Interviewer: Which surface of the target does the binder cover?

Designer: The target is a dinitrogenase iron-molybdenum cofactor biosynthesis protein from Archaeoglobales. The binder, an 83-residue helical miniprotein, lies across a strand and a neighboring helix. Structures and outcomes here are all computed, with nothing measured at the bench.

Interviewer: The target sequence is: MPKTLIYFFKILAHMRIAVPCEAPSLDSNVSMHFGRAPFFAIVDVENGEVVNVEFVRNPFEEHMPGQIPRFLHSLGVNAILAYGMGVKARMFFESFGIQVITGAYGRVRDVVKGFLTGTLELDLEWESREEFHRHHHY

The starting binder is: SLEEELARLARQIEEVERAIAANTEAYKEARDEKDYLEASGASGGAIAAVKARISQLIDEKLDLFGKLVDLEARRDEVEAELQ

In silico complex, binder last:
Amino acid sequence: MPKTLIYFFKILAHMRIAVPCEAPSLDSNVSMHFGRAPFFAIVDVENGEVVNVEFVRNPFEEHMPGQIPRFLHSLGVNAILAYGMGVKARMFFESFGIQVITGAYGRVRDVVKGFLTGTLELDLEWESREEFHRHHHY
Amino acid sequence: SLEEELARLARQIEEVERAIAANTEAYKEARDEKDYLEASGASGGAIAAVKARISQLIDEKLDLFGKLVDLEARRDEVEAELQ
């Protein structure tokens, strides 16, 4: 798998980062598709340091492409670290000014640390993986 | 009792919050040391050592926030049971 952090995001003095995850724990796995994630980890970062961690339940069992981006925007989220994401959802996140990183996988704590240290490993071929195809209708 | 558990949780939360504050101070010191070493042309070994310390401090802070989330969730459960 690629080990390169991609130059997709802007460094901000304050970031509120969403990470779609399988349980309300930093030890849980990043969800394969953000829209089906039962929870989002909400991580506040100031000047490269974590200053808060919360977990919010995904309020949508079925969603339209803009619902989750609007929800996260209403929480003040300005970045999302996700594995798989459809084109429409990405466009909605970006329209709210939420920076998007795709291909993030593994445990939430490791993704957050990798992001903070500039060592985040991304699966740049996430779109071709079998797991994403099960969620991505042809 | 539930009141005794709530008091215990409050003390544990305070301890974790103090540990987070201490970690924040150690991180700032390590970051400043790294910046100084890089600006002064220090050896690769010295820079690698301070980078390893920063990595350890990030791991520790994430562990502390994990504990804090768990303690706060338990506190909320106990408070709800006291309703």
């Amino acid at each position: 798998m690629p080990k390169t952090l991609i130059y997709f995001f802007k460094i901000l003095a304050h970031m509120r980062i969403a990470v779609p995850c399988e349980a309300p724990s930093l030890d849980s796995n990043v969800s394969m598709h953000f829209g089906r994630a039962p929870f989002f980890a909400i991580v506040d970062v100031e000047n490269g340091e974590v200053v808060n961690v919360e977990f919010v339940r995904n309020p949508f069992e079925e969603h339209m492409p803009g619902q989750i981006p609007r929800f996260l925007h209403s929480l003040g989220v300005n970045a999302i670290l996700a594995y798989g994401m459809g084109v429409k959802a990405r466009m909605f996140f970006e329209s709210f000014g939420i920076q998007v990183i795709t291909g993030a996988y593994g445990r939430v704590r490791d993704v957050v640390k990798g992001f903070l240290t500039g060592t985040l490993e991304l699966d740049l071929e996430w779109e071709s993986r079998e797991e994403f195809h099960r969620h991505h209708h042809y | 009792s539930l009141e005794e558990e709530l008091a215990r949780l409050a003390r544990q939360i305070e301890e974790v919050e103090r540990a987070i504050a201490a970690n924040t101070e150690a991180y700032k010191e390590a970051r400043d040391e790294k910046d100084y070493l890089e600006a002064s042309g220090a050896s690769g070994g010295a820079i690698a050592a301070v980078k390893a310390r920063i990595s350890q401090l990030i791991d520790e802070k994430l562990d502390l926030f994990g504990k804090l989330v768990d303690l706060e969730a338990r506190r909320d459960e106990v408070e709800a049971e006291l309703q």

How do they meet?

Designer: Mostly through the binder's second helix. Its Ile58, Asp59 and Leu62 face the target's helix at Arg109 and Lys113, while Lys61, Phe65 and Val69 follow the target's strand from Glu49 to Phe55. Each variant is compared with the parent, the best design so far.

Interviewer: What happens with the replacements Asp59Glu, Lys61Val and Leu62Asp?

Designer: The variant is predicted to bind far worse. In the parent, Asp59 and Lys61 form salt bridges with target Lys113 and Glu49, and Leu62 rests against Arg109. The variant has no reliable placement, so the blame cannot be apportioned.

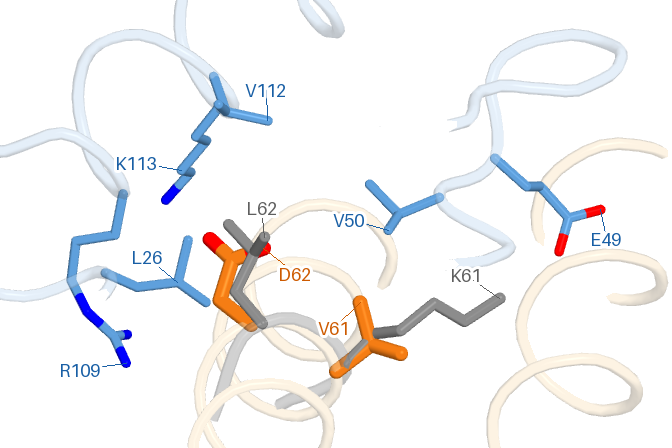
Leu62Asp and Lys61Val near target Glu49, Val50 and Arg109, with old side chains gray, new ones orange and target residues blue. Throughout, dashed lines are the polar contacts of just the one model drawn; the text goes by what most predictions agree on, which may be fewer bonds.

Interviewer: And Lys28Thr, Leu62Ile and Phe65Leu?

Designer: Predicted binding is worse. Thr28 gives up a marginal touch on target Glu49, and Ile62 adds Lys113 to Arg109. Leu65 keeps target Val50 and Val53 but loses Val51 and Asn52, so thinner coverage of the strand may be the cost.

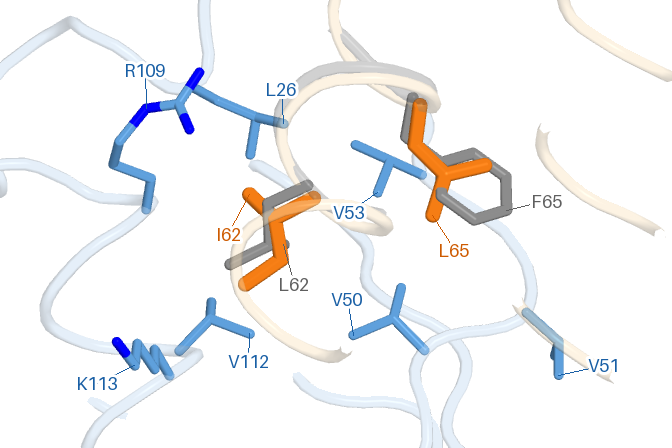
Leu62Ile and Phe65Leu beside target Val50, Val53, Arg109 and Lys113.

Interviewer: Lys61Leu with Gly66Asn?

Designer: That pair is predicted to bind far worse. The binder shifts, with Leu61 against target Pro65 and Phe92, and Asn66 hydrogen bonding to Ser95. Losing the salt bridge to target Glu49 may remove an anchor.

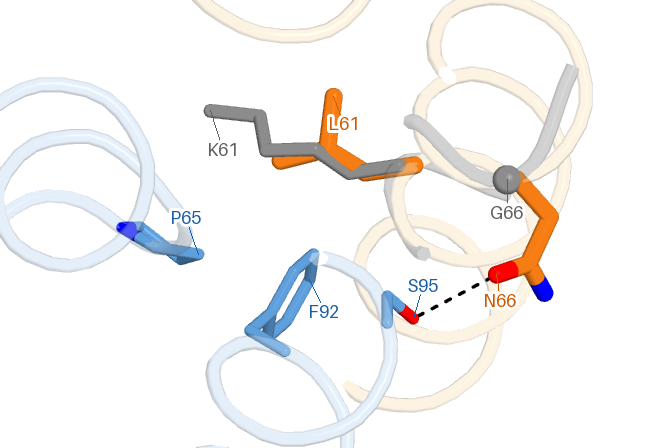
Lys61Leu and Gly66Asn with target Pro65, Phe92 and Ser95.

Interviewer: Suppose Lys61Leu comes with Arg8Gln and Phe65Tyr.

Designer: Again, far worse binding is predicted. Position 8 stays off the target, and Tyr65 keeps the ring's contacts while adding a hydrogen bond to the backbone of target Val51. Leu61 touches target Glu49 and Val50 but cannot pair charges, making it the likeliest culprit.

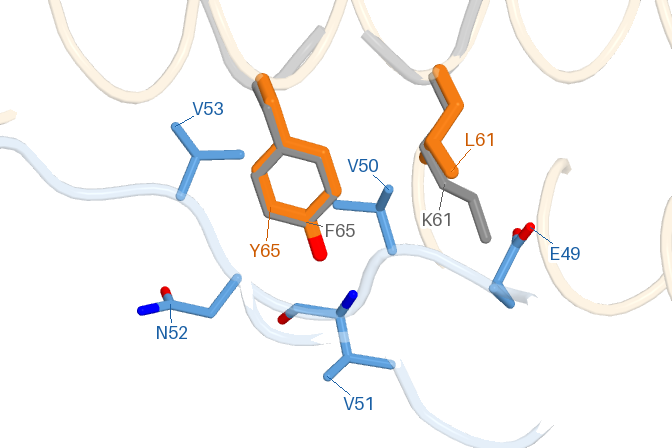
Phe65Tyr and Lys61Leu along target Glu49 to Val53.

Interviewer: What about Ile58Asn, Asp63Gly and Phe65Tyr?

Designer: They are predicted to bind far worse, with no dependable pose. Ile58 had leaned on target Lys113, Asp63 grazed Arg109 and Phe65 covered the strand. Asparagine offers less nonpolar surface and glycine can loosen a helix, so either could contribute.

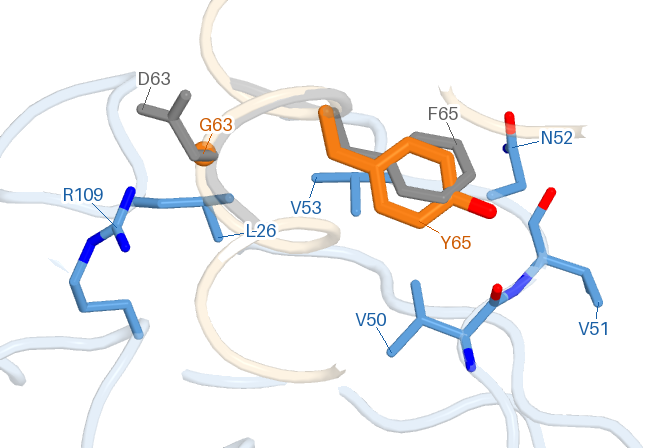
Phe65Tyr and Asp63Gly near target Val50 to Val53 and Arg109.

Interviewer: Thr24Ser, in the first helix?

Designer: This variant is predicted to bind better and becomes the parent. Threonine only brushes target Glu49, whereas serine hydrogen bonds to it. Without the methyl group, the hydroxyl may turn more freely toward the carboxylate.

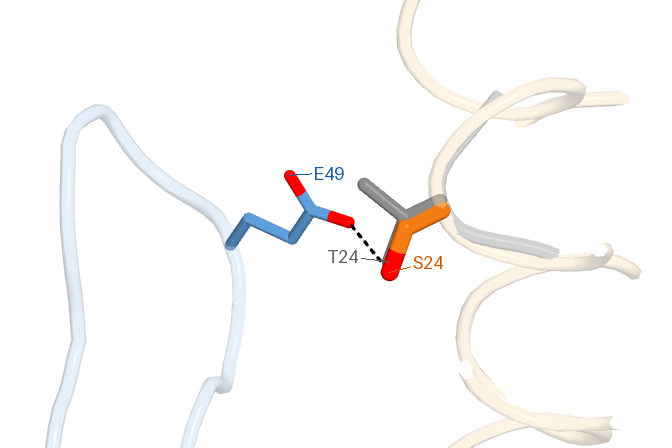
Thr24Ser beside target Glu49.

Interviewer: How does Ser55Trp fare?

Designer: It is predicted to bind worse. The second helix trades serine's hydrogen bond to target Lys113 for a ring against Thr117 and Thr119. The added bulk apparently does not repay the lost polar contact.

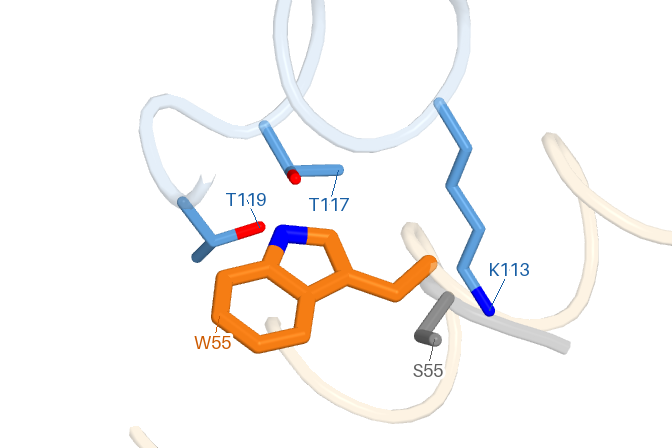
Ser55Trp with target Lys113, Thr117 and Thr119.

Interviewer: And Asp76Ala?

Designer: Predicted binding is about the same, so the parent stays. Neither side chain, farther along the second helix, makes lasting contact with the target.

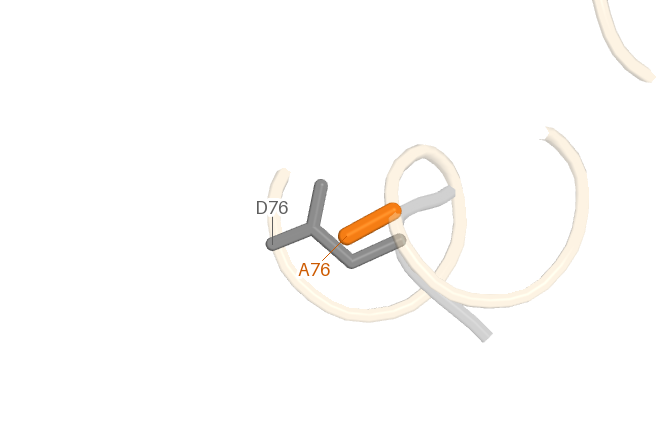
Asp76Ala, with no target residue near enough to draw.

Interviewer: Tyr27Phe together with Gly66Asn?

Designer: The pair is predicted to bind better, and both are carried forward. Phe27, in the first helix, adds target Gly48 to its contact with Glu49. Where glycine hardly reached a target loop, Asn66 hydrogen bonds to the Leu26 backbone and to Asp27. Lys61 also gains a bond to the backbone of target Val50. Either replacement could be responsible.

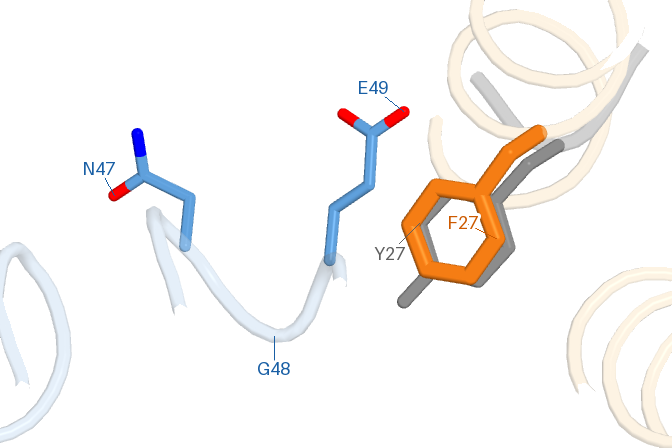
Tyr27Phe beside target Asn47, Gly48 and Glu49.

Interviewer: What does Lys61Met do alone?

Designer: The prediction is far worse binding. The salt bridge to target Glu49 and the bond to Val50 vanish, and the binder relocates, putting Met61 against target Phe92. In this parent, lysine seems to hold the pose.

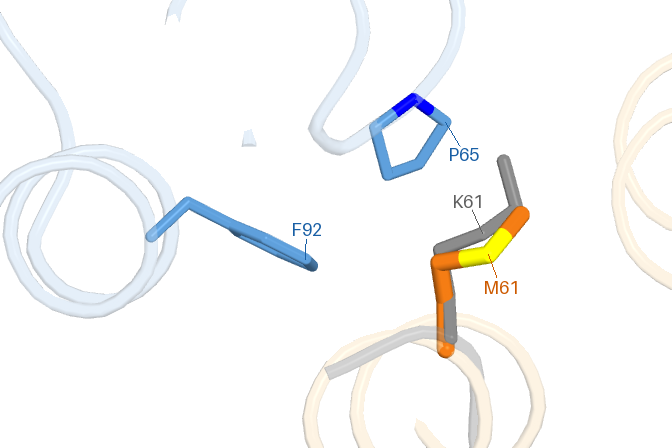
Lys61Met with target Pro65 and Phe92.

Interviewer: And Ile58Gln?

Designer: It too is predicted to bind far worse. Isoleucine nestles against target Lys113, while glutamine only skims Lys113 and Thr117, and binder Phe27 loses target Gly48. Lysine has a long hydrocarbon stem, which probably prefers a nonpolar neighbor.

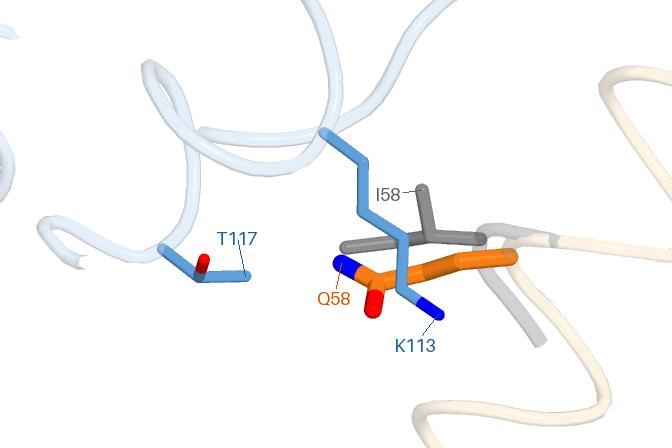
Ile58Gln near target Lys113 and Thr117.

Interviewer: Now Lys61Met, Phe65Arg and Glu72Gln?

Designer: This variant is predicted to bind better and takes over as parent. Met61 gives up lysine's polar bonds but sits on target Val50. Arg65 lies along target Val51 to Val53 as phenylalanine did, leaving Val50 and hydrogen bonding to the Val51 backbone. Position 72 stays out of contact. Since Lys61Met alone did so poorly, context matters: arginine may supply a substitute anchor and restore positive charge, though no variant isolates it.

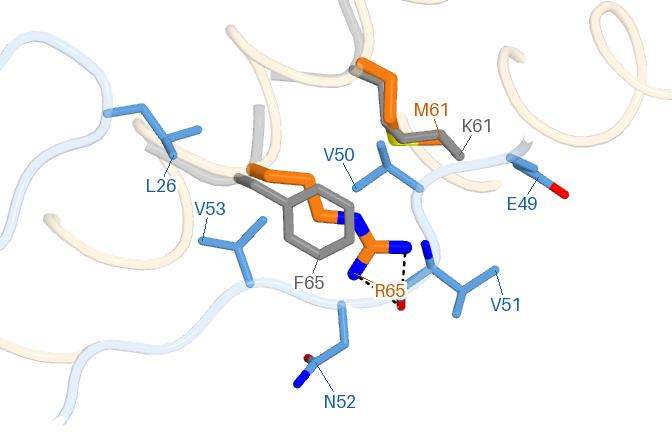
Phe65Arg and Lys61Met along target Glu49 to Val53.

Interviewer: Then Met61Leu?

Designer: Leucine is predicted to bind worse. Both side chains touch target Val50, so the contacts don't explain the difference.

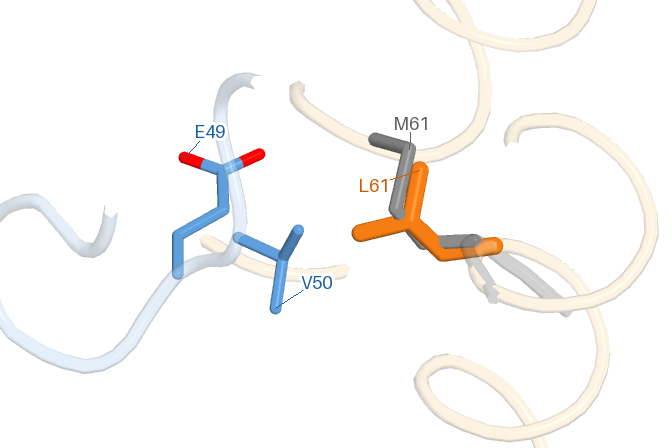
Met61Leu beside target Glu49 and Val50.

Interviewer: Ile58His, Asp59Trp and Arg65Tyr?

Designer: Predicted binding is far worse, and no convincing pose emerges. The variant replaces Ile58 at target Lys113 and Leu116, the Asp59 salt bridge to Lys113, and the Arg65 bond to Val51. Both the helix and strand contacts are disturbed at once.

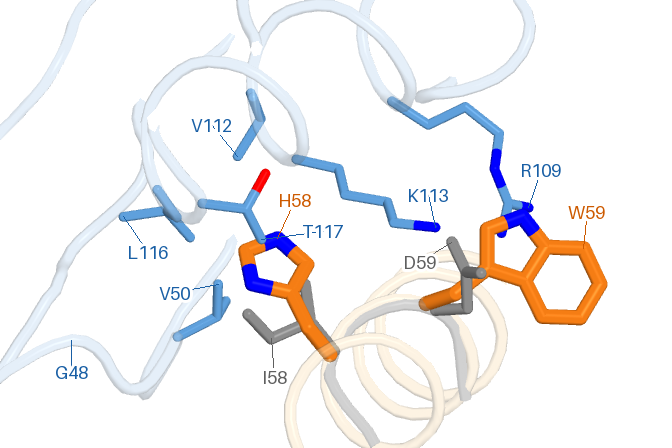
Ile58His and Asp59Trp near target Arg109, Lys113 and Leu116.

Interviewer: What of Phe27His, Arg31Tyr and Met61Asn?

Designer: Together they are predicted to bind worse. His27 keeps target Glu49 but loses Gly48, and Tyr31 drops arginine's hydrogen bond to the Asn47 backbone. Asn61 swaps nonpolar contact with target Val50 for a backbone bond, which seemingly fails to compensate.

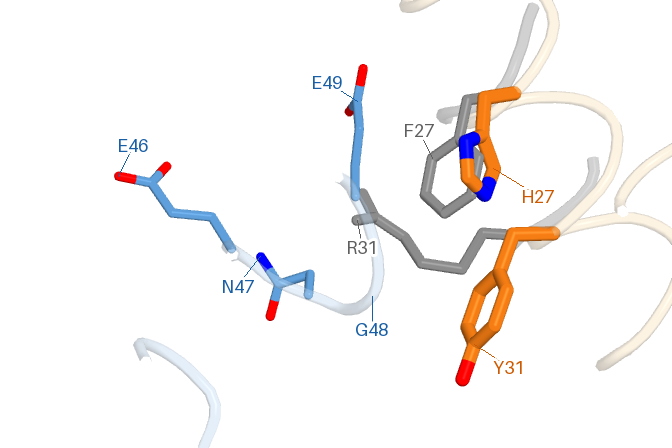
Phe27His and Arg31Tyr beside target Glu46 to Glu49.

Interviewer: Lys28Glu, Asp59Asn and Leu62Lys?

Designer: Far worse binding is predicted, without a trustworthy pose. Leu62 had sat among target Leu26, Val50, Arg109 and Lys113, an awkward place for a positive charge. Asn59 cannot keep the salt bridge, and Glu28 brings negative charge near target Glu49. Any of these could hurt.

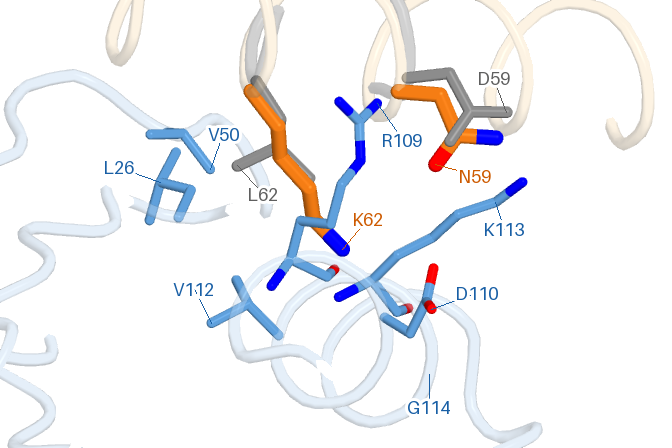
Leu62Lys and Asp59Asn near target Leu26, Val50, Arg109 and Lys113.

Interviewer: And Phe27Asn, Arg31Thr and Asn66Phe?

Designer: That set is predicted to bind far worse. Asn27 and Thr31 let go of target Asn47 to Glu49. Phe66 abandons asparagine's bonds to target Leu26 and Asp27 and takes over Val53 and Phe55 from binder Val69. Releasing both loops probably outweighs the new contacts.

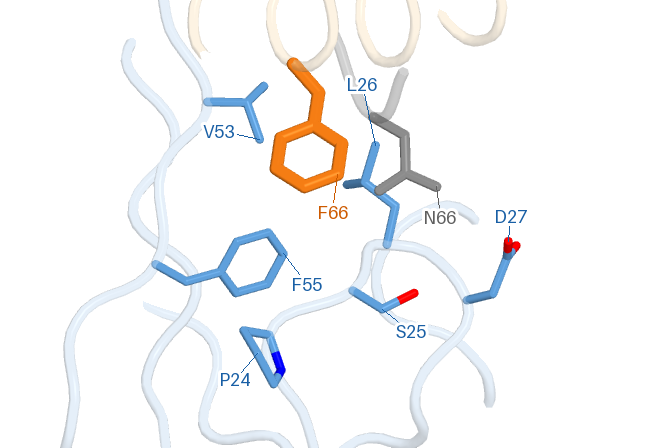
Asn66Phe among target Leu26, Asp27, Val53 and Phe55.

Interviewer: What happens with Ile58Tyr?

Designer: Predicted binding is essentially unchanged, and isoleucine stays. Tyrosine keeps target Lys113 and Leu116, adds Val50 and Thr117, and hydrogen bonds to the Gly48 backbone. A large ring fits, but more contacts need not mean a better design.

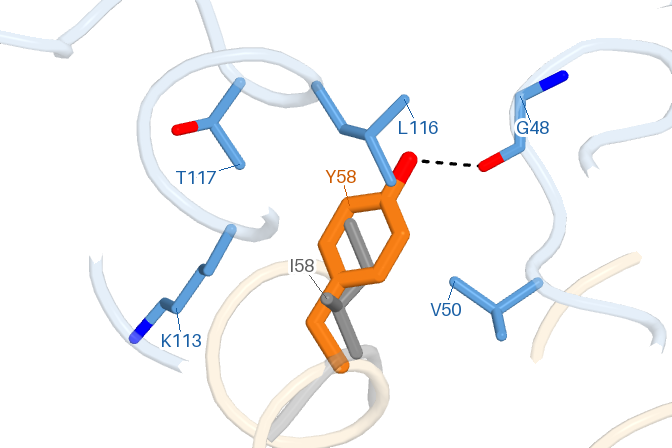
Ile58Tyr among target Gly48, Val50, Lys113, Leu116 and Thr117.

Interviewer: Which design is best overall?

Designer: The one carrying Thr24Ser, Tyr27Phe, Lys61Met, Phe65Arg, Gly66Asn and Glu72Gln. It is predicted to bind far better than the start, with a confidently modelled interface.

Its sequence is: SLEEELARLARQIEEVERAIAANSEAFKEARDEKDYLEASGASGGAIAAVKARISQLIDEMLDLRNKLVDLQARRDEVEAELQ

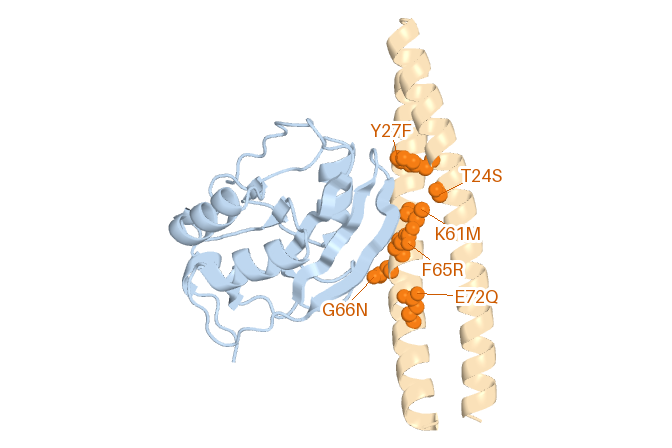
The final complex, with the target pale blue, the binder pale orange and side chains that differ from the start as orange spheres.

Interviewer: So what does this target want from a binder?

Designer: Facing the target's helix, the predictions favor largely nonpolar side chains at binder positions 58 and 62, flanked by Ser55, Asp59 and Asp63 as polar partners for target Lys113 and Arg109. Along the strand, they favor Met61 on target Val50 when accompanied by Arg65, with Val69 covering target Val53 and Phe55. At the edges, they favor Ser24 bonding to target Glu49, Phe27 and Arg31 holding the Asn47 to Glu49 stretch, and Asn66 bonding to the Leu26 loop.

They disfavor glutamine at binder position 58, tryptophan at 55, leucine at 61, and removing Lys61 without another anchor. Charge at 62 and loss of Asp59 also look risky, though both appear only alongside other replacements.